The target is an armadillo repeat-containing domain-containing protein from Daphnia, possibly shown here as a single domain: MFTTRKQLYRKSGKKGVDRFEFLQELVNEFYQSNSLESQEQVLANLANFAYDPLNYDYIRELKIIELFLNGLQSRNPFFVEYCLKGICNLSNDPLNQEIIFKHKGLNHIKEFVKSENPDLVKHGLTTLIFLLSSAFPSDVATSDLIAQIQLLKHSENQNIKNLATIFLEESSGISSG
The binder is a minibinder of 63 residues, which starts out as: MTLLEKFARAAIENGEENSEILEEAADELEEAAEDGEDPSYIERQFFNVLTYLLIDRFSGWDR

Predicted structure:
Amino acid sequence: MFTTRKQLYRKSGKKGVDRFEFLQELVNEFYQSNSLESQEQVLANLANFAYDPLNYDYIRELKIIELFLNGLQSRNPFFVEYCLKGICNLSNDPLNQEIIFKHKGLNHIKEFVKSENPDLVKHGLTTLIFLLSSAFPSDVATSDLIAQIQLLKHSENQNIKNLATIFLEESSGISSG
Amino acid sequence: MTLLEKFARAAIENGEENSEILEEAADELEEAAEDGEDPSYIERQFFNVLTYLLIDRFSGWDR
Repeated sequence: MFTTRKQLYRKSGKKGVDRFEFLQELVNEFYQSNSLESQEQVLANLANFAYDPLNYDYIRELKIIELFLNGLQSRNPFFVEYCLKGICNLSNDPLNQEIIFKHKGLNHIKEFVKSENPDLVKHGLTTLIFLLSSAFPSDVATSDLIAQIQLLKHSENQNIKNLATIFLEESSGISSG
Repeated sequence: MTLLEKFARAAIENGEENSEILEEAADELEEAAEDGEDPSYIERQFFNVLTYLLIDRFSGWDR
């Protein structure tokens, strides 16, 4: 079950400011913590908040997208996992897409289609499909990426196969541009 | 086929039980629309449900 804007407004009419402050506290804890485990849990919580579009304004103001993009480059596999899932959760929004493109996020996200971890492949592919539907589709639909994703149409993983098919169908509508 | 329809096709292929989950989500989003919720917000929430079913996304539903 998900939260609608009406449900959130009714419950947080007096608490809307509290959610921003809570997210700010999570960001502060990430940067201030001396514990890797605490940082991992903060990233998981932030990625969870990125699921709900009602949080997107707060997420942009607190620069959580940039935080996630930096985490994609970490040697810690939990940082990579939670940050990619966070990016995927927020990637179907034009303003969030602009930030992802501005900070060269596409370069990092493309690499996940080659991952040995099928969960990362699925989240990377889903993110790329949303970015393909953005204002910058030709930046996404390059011949190199299309060729790599065509290999994934033959994946034994049904979810990866389906996502690869969706990407290629969407990209064929862009090829004339 | 729209992108939304392509995701819905893929989610149903991923598991037959997903049809019922999608019907419940559609009913909730239709109620939100009747209450005046922004159409683009409703569409994004429906995409969230579809991708959750398709890729087991990290979501508030699991927390």

Armadillo repeats are short helical units that stack side by side, and most of this site lies on such helices. One part is greasy, with target Ile129, Phe130, Leu163 and Ile166 bordered by the acidic Glu169 and Glu170. Another combines target Pro53, Leu54 and Tyr56 with the flexible Met1 and Phe2 and the charged Arg5, Asp52 and Asp93. Between them lie polar and basic residues, including target Lys85, Asn89, Lys122 and His123.

In the starting design, binder helix 1 lies along the greasy, acidic part: Leu3, Lys6 and Phe7 pack there, and Asn14 hydrogen-bonds to target Asn159. Helix 2 touches target Phe2. Helix 3 runs across the rest, from Tyr41 near target Pro53 to Arg57 near target Asn89. Everything that follows, structures and binding outcomes alike, is computed, not measured in a laboratory.

The first variant combines two substitutions, Asn14 to Ala on helix 1 and Ile55 to Thr on helix 3. Predicted binding is essentially unchanged, so the starting design remains the current lead. Asn14 gives up its hydrogen bond to target Asn159, since alanine has no polar group to offer. Thr55 still packs on target Lys122 and His123 and gains a backbone hydrogen bond to Lys122, but leaves Thr126. Binder Arg9 also loses its salt bridge with target Glu169.

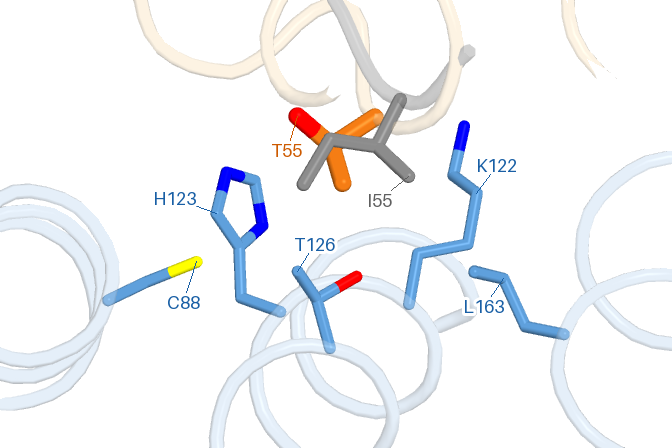
Ile55 to Thr, with the old side chain in gray, the new one in orange and target residues including Lys122, His123 and Thr126 in blue. Dashes in these pictures mark polar contacts in a single prediction; the description keeps to bonds found in a majority of the models.

The next variant pairs Ile55 to Thr with Phe58 to Tyr, also on helix 3. It is predicted to bind better than the current lead and replaces it. Thr55 makes the same contacts as before. Phe58 had packed on target Asn48; Tyr58 instead lightly touches target Asp119, Lys122 and Asn159, where its hydroxyl is probably more at ease than a bare ring. Binder Asp56 also gains a salt bridge with target Lys85. The two substitutions arrive together, so neither can claim the gain.

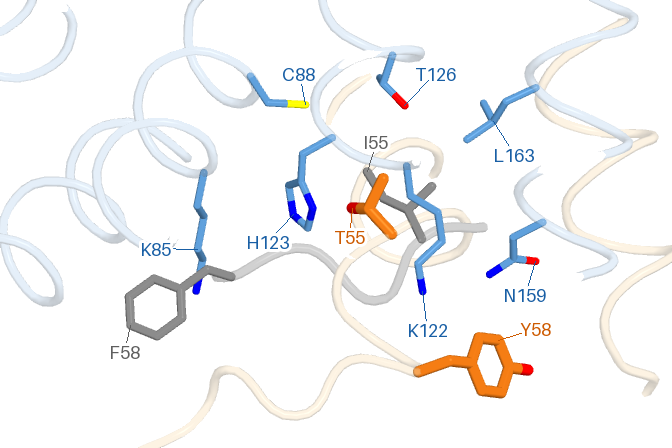
Ile55 to Thr and Phe58 to Tyr, drawn with target Lys85, Lys122, His123 and Asn159.

Now helix 1 changes twice, Leu3 to Tyr and Ala10 to His. Predicted affinity falls sharply, and the current lead stays. Leu3 had packed on target Ile129 and Glu170, and Ala10 on target Asn162. The model cannot place the new complex with confidence, so there are no reliable new contacts to read. Both new side chains are much bulkier, and crowding is a plausible cause, though the pair cannot be separated.

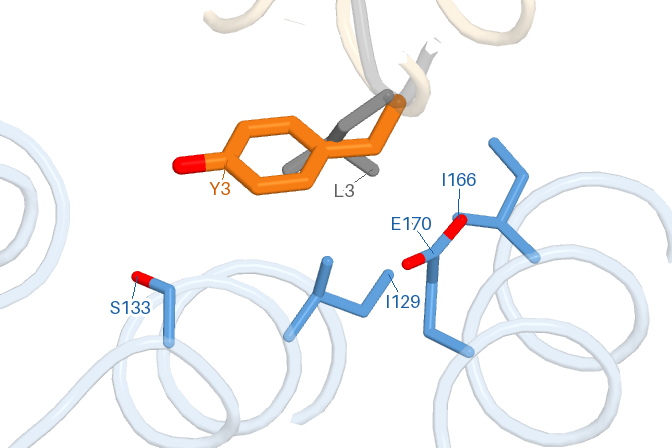
Leu3 to Tyr, drawn with target Ile129, Ser133, Ile166 and Glu170.

A single substitution follows in the middle of helix 3, Thr51 to Ala. Computed binding goes up, and this variant becomes the current lead. Thr51 packed on target Thr126, whereas Ala51 packs on target Phe130, a neighbor that likely suits a small nonpolar side chain. Nearby, binder Asn48 gains hydrogen bonds to target Tyr56 and to the backbone of target Asn89, while Tyr41 loses its hydrogen bond to target Asp52.

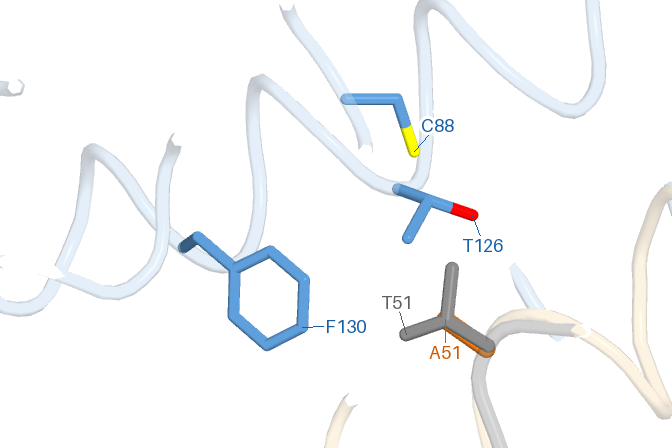
Thr51 to Ala, drawn with target Cys88, Thr126 and Phe130.

Gln45 to Phe and Ser59 to Lys, both on helix 3, are tried together. Predicted binding is about the same, and the current lead is kept. Gln45 only grazes target Tyr51, Asp52 and Pro53, while Phe45 packs firmly on all three. Ser59 has a slight contact with target Asp119, and Lys59 has none that holds. The contacts do not explain why the extra packing brings no predicted gain.

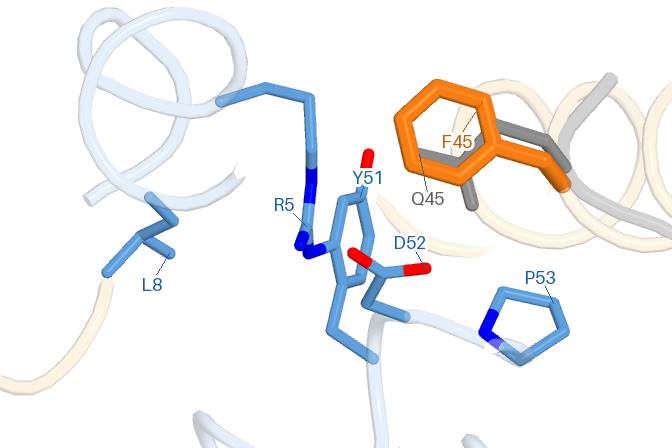
Gln45 to Phe, drawn with target Arg5, Tyr51, Asp52 and Pro53.

Leu3 changes again, this time to Val, alongside Arg63 to Phe at the binder's end. The pair is computed to be strongly unfavorable, and the current lead stands. Val3 still packs on target Glu170 but no longer on Ile129, perhaps because its side chain is shorter. Arg63 made only faint contact with target Asn48 and Phe78, and Phe63 grazes Asn48 alone. The whole pose also shifts, so the loss cannot be pinned on either substitution.

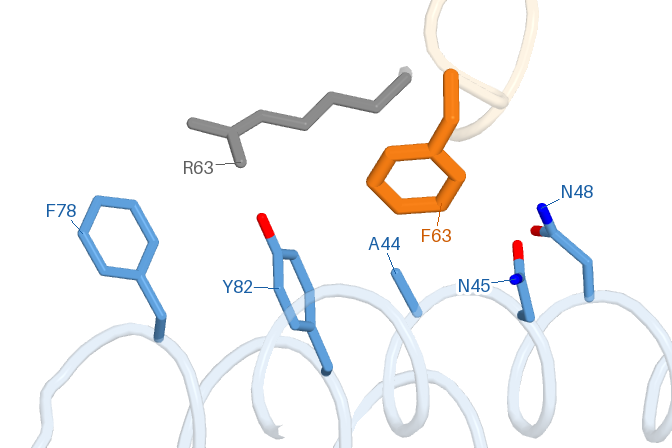
Arg63 to Phe, drawn with target Asn45, Asn48, Phe78 and Tyr82.

Near the end of helix 3, Asp56 becomes Gly and Arg57 becomes Ser. This variant is predicted to bind worse, and the current lead remains. Asp56 had a salt bridge with target Lys85 and a hydrogen bond to target His123; Gly56 has no side chain to make either. Arg57 had no steady contact, and neither does Ser57. Losing the negative charge beside Lys85 is the likelier reason, though the two changes were not tested apart. New contacts to target Phe2 and Asp52 elsewhere do not make up the difference.

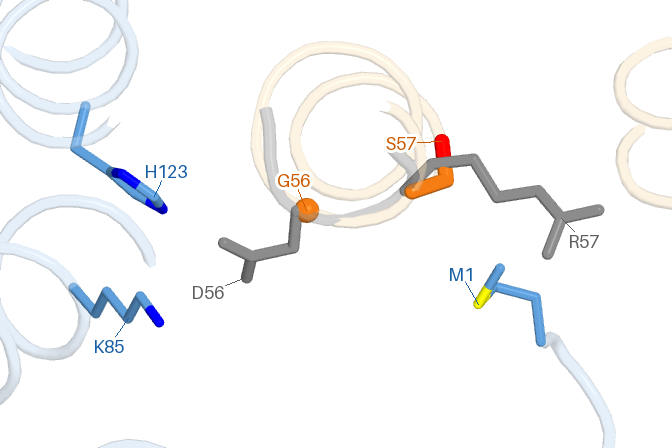
Asp56 to Gly and Arg57 to Ser, drawn with target Met1, Lys85 and His123.

Leu29 to Tyr on helix 2 comes with Leu54 to Lys on helix 3. Predicted affinity drops by a large margin, leaving the current lead in place. Leu29 has no steady contact in the lead, but Leu54 packs on target Leu163 and makes a backbone hydrogen bond to target Asn159. The new complex has no trustworthy pose. A charged lysine is a poor match for greasy Leu163, which may contribute, but Tyr29 cannot be ruled out.

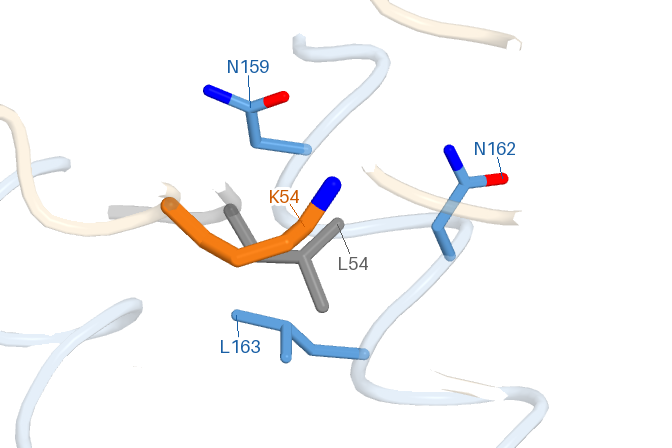
Leu54 to Lys, drawn with target Asn159, Asn162 and Leu163.

Glu13 to Asp, on helix 1, is tested alone. Binding is predicted to be worse, so the current lead holds. The charge is the same and the side chain one carbon shorter. Glu13 just reaches target Asn162; Asp13 lightly touches both Gln158 and Asn162. Elsewhere the variant even gains contacts, with binder Trp61 packing on target Asn48 and Lys85. Nothing in these contacts accounts for the decline.

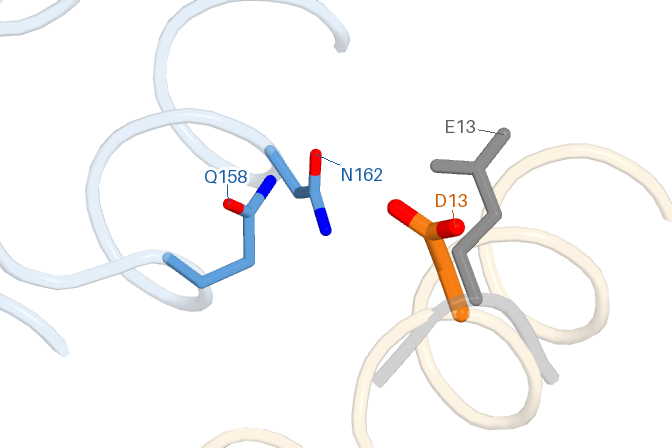
Glu13 to Asp, drawn with target Gln158 and Asn162.

Glu37 to Gln, in the loop before helix 3, is joined by Ile42 to Val. Predicted binding is unchanged, and the current lead stays. Glu37 paired with target Arg5 in the starting design, but in this lead it merely brushes target Leu54, as Gln37 does. Position 42 has no steady target contact before or after. With no salt bridge to lose here, removing the charge probably costs little, although the pose does shift.

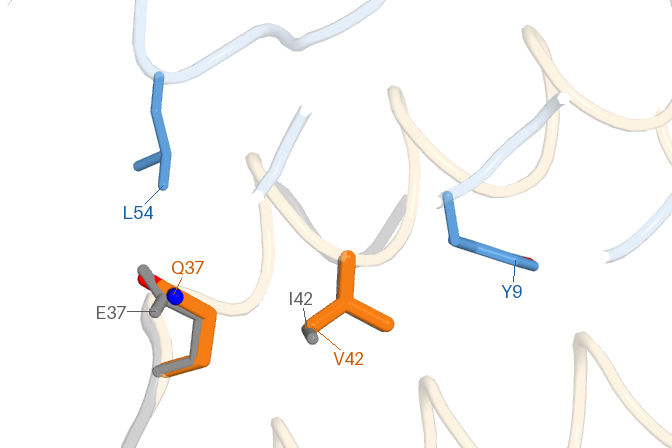
Glu37 to Gln and Ile42 to Val, drawn with target Tyr9 and Leu54.

Glu13 to Asp returns, now with Arg44 to Glu on helix 3. Computed binding goes down, and the current lead is retained. Arg44 packs on target Pro53 and Asp93 and forms a salt bridge with Asp93. Glu44 keeps the packing but sets a negative charge near another, which should repel. Still, Glu13 to Asp was unfavorable by itself, so how much Glu44 adds is unclear.

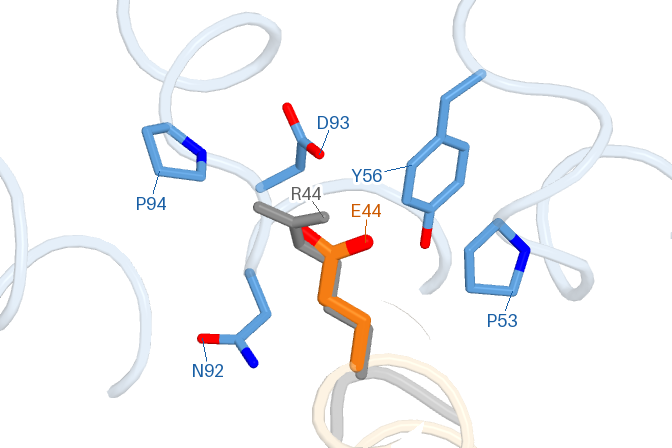
Arg44 to Glu, drawn with target Pro53, Tyr56, Asn92 and Asp93.

Ala32 to Arg on helix 2 is paired with Arg57 to Ile on helix 3. The result is predicted to bind far worse, and the current lead is unchanged. Neither original residue has a steady contact. Arg32 grazes target Leu54, while Ile57 packs on target Asp119 and His123, where a greasy side chain next to a charged one is probably a poor match. The pose moves as well, so the cause remains uncertain.

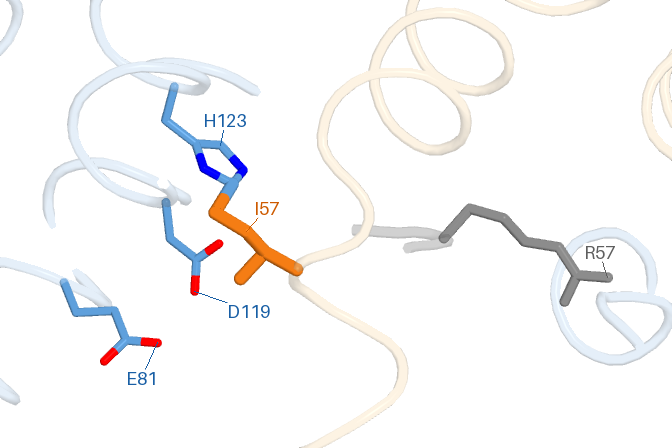
Arg57 to Ile, drawn with target Glu81, Asp119 and His123, with the old binder laid onto the new pose.

Glu13 to Phe on helix 1 accompanies Val49 to Met on helix 3. Predicted binding is reduced, and the current lead carries on. Phe13 packs on target Gln158, where Glu13 had only a slight touch on Asn162. Val49 packed on target Phe2; Met49 loses that and makes a backbone hydrogen bond to target Tyr51. Giving up a nonpolar contact with Phe2 may hurt, but the pose shifts and the two changes are entangled.

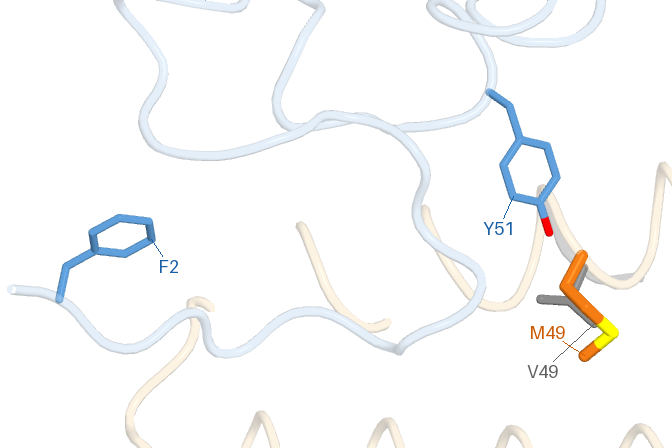
Val49 to Met, drawn with target Phe2 and Tyr51.

Phe7 to Met on helix 1 is combined with Arg44 to Leu on helix 3. Predicted affinity rises, and this variant becomes the current lead. Met7 keeps target Phe130 but drops Ile129 and Ile166. Leu44 gives up the salt bridge with target Asp93, yet packs on Pro53, Tyr56, Asn92 and Asp93. A nonpolar side chain plausibly suits Pro53 and Tyr56. Binder Glu37 also regains its salt bridge with target Arg5. The pose shifts, and the gain belongs to the pair.

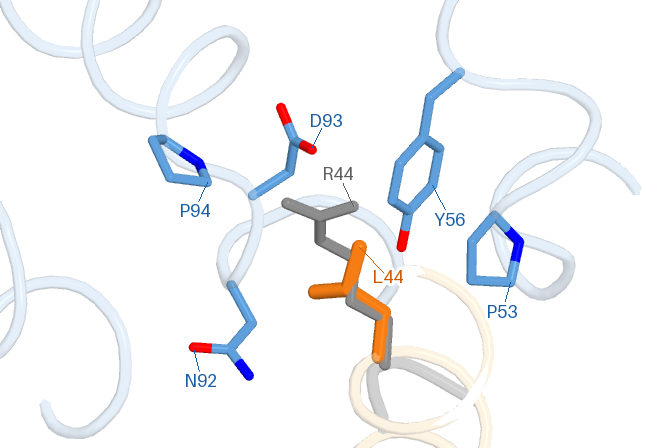
Arg44 to Leu, drawn with target Pro53, Tyr56, Asn92 and Asp93.

Thr55 to Pro and Tyr58 to Thr alter the later part of helix 3. The variant is computed to be highly unfavorable, and the current lead stays. Thr55 had a backbone hydrogen bond to target Lys122 and packed on Lys122 and His123, while Tyr58 lightly touched target Lys85. No dependable pose emerges for the replacement. Proline fits poorly inside a helix, which is a likely factor, though Thr58 changes at the same time.

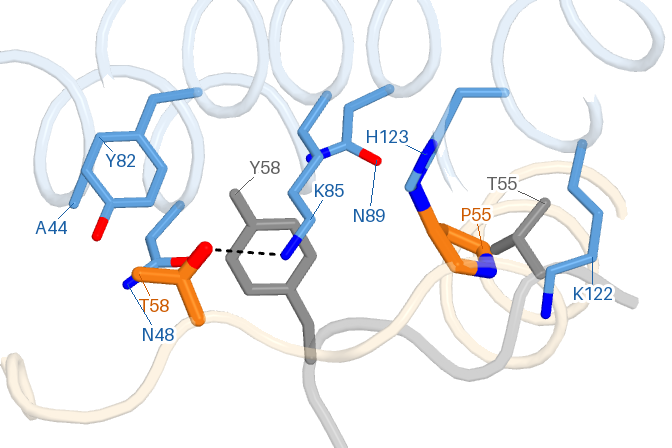
Thr55 to Pro and Tyr58 to Thr, drawn with target Lys85, Asn89, Lys122 and His123.

Ser59 to Lys is now tried alone. It makes no real difference to predicted binding, so the current lead is kept. Neither side chain holds a steady contact with the target, which fits the flat result.

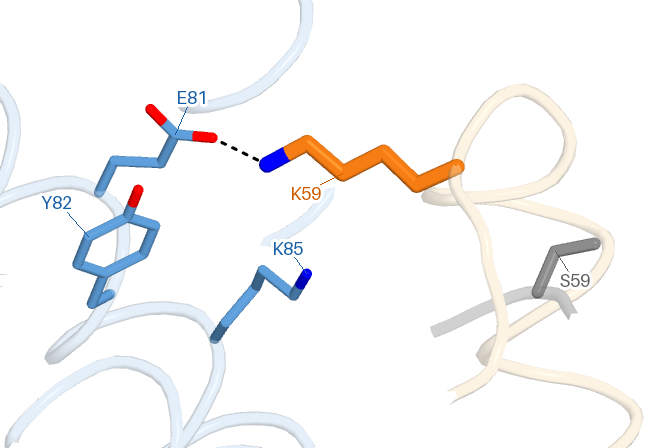
Ser59 to Lys, drawn with target Glu81, Tyr82 and Lys85, with the old binder laid onto the new pose.

At the start of helix 3, Ser40 becomes Lys and Tyr41 becomes Ile. Predicted binding is improved, and the variant takes over as the current lead. Position 40 has no steady contact either way. Tyr41 packed on target Leu54; Ile41 packs on both Pro53 and Leu54, a nonpolar surface that should suit it. Binder Asn48 also gains a backbone hydrogen bond to target Tyr51. Ile41 has the clearer link to the interface, but the pair was not split.

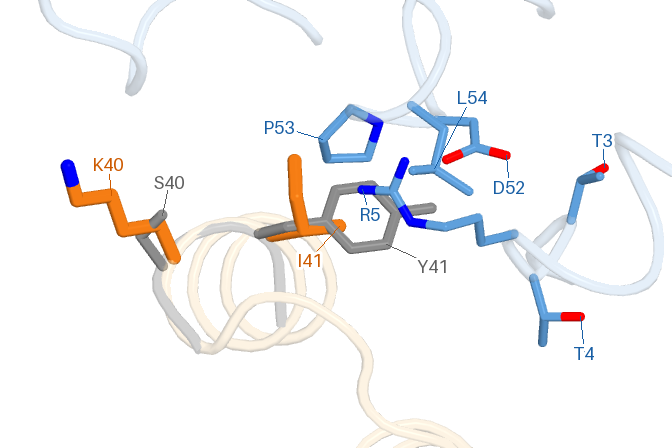
Ser40 to Lys and Tyr41 to Ile, drawn with target Arg5, Asp52, Pro53 and Leu54.

Asn14 to Ala reappears, this time with Arg57 to Asp. Predicted binding stays level, and the current lead is not replaced. Asn14 had hydrogen bonds to target Asn159 and Asn162, and Ala14 only grazes Asn159. Asp57 gains a salt bridge with target Lys85, but neighboring Asp56 loses its own, so one charge pairing seems to stand in for another. The pose shifts, and Asn48 loses its backbone hydrogen bond to Tyr51.

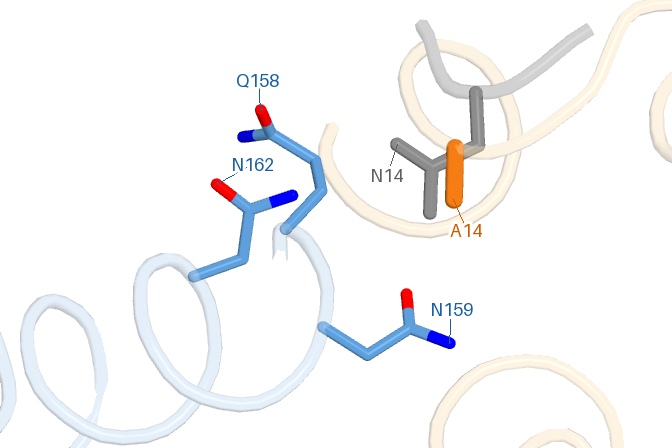
Asn14 to Ala, drawn with target Gln158, Asn159 and Asn162.

The best design overall is therefore the one with Lys40 and Ile41, which also carries Met7, Leu44, Ala51, Thr55 and Tyr58. It is predicted to bind far better than the starting design: MTLLEKMARAAIENGEENSEILEEAADELEEAAEDGEDPKIIELQFFNVLAYLLTDRYSGWDR

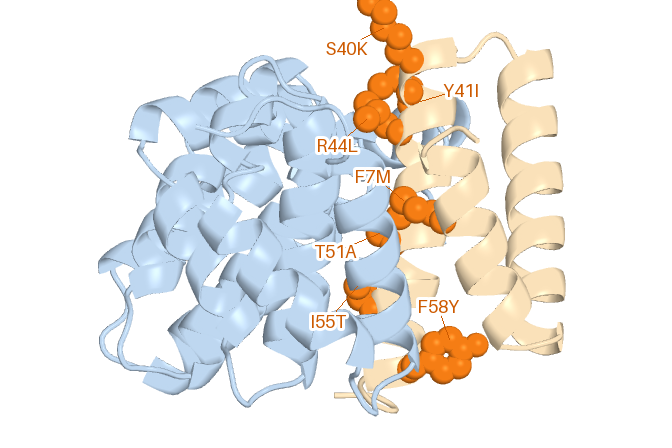
The whole final complex, with the target in pale blue, the binder in pale orange and the side chains that differ from the start as orange spheres.

Taken together, the predictions favor a binder whose first and third helices carry most of the interface. On helix 1, position 3 appears to want leucine against target Ile129 and Glu170, as both replacements came with large predicted losses, though always beside a second change. Position 7 works as methionine on Phe130, and position 13 is best left as glutamate, for reasons the contacts do not show. Asn14 makes hydrogen bonds, yet losing them cost nothing visible in two mixed variants.

On helix 3, positions 41 and 44 do well with medium-sized nonpolar side chains against target Pro53, Leu54 and Tyr56. Position 51 favors small alanine beside Phe130, the clearest lesson because it was tested alone. Leu54 appears worth keeping against Leu163, and Thr55 alongside Lys122 and His123. A negative charge near Lys85, from position 56 or perhaps 57, also looks useful. Position 59 is free to vary.

What to avoid, with the caution that paired changes demand, is proline within helix 3, lysine facing Leu163, a negative charge near Asp93, and a greasy residue at position 57 beside Asp119. Added packing alone is no guarantee: Phe45 gained plenty and brought no predicted benefit.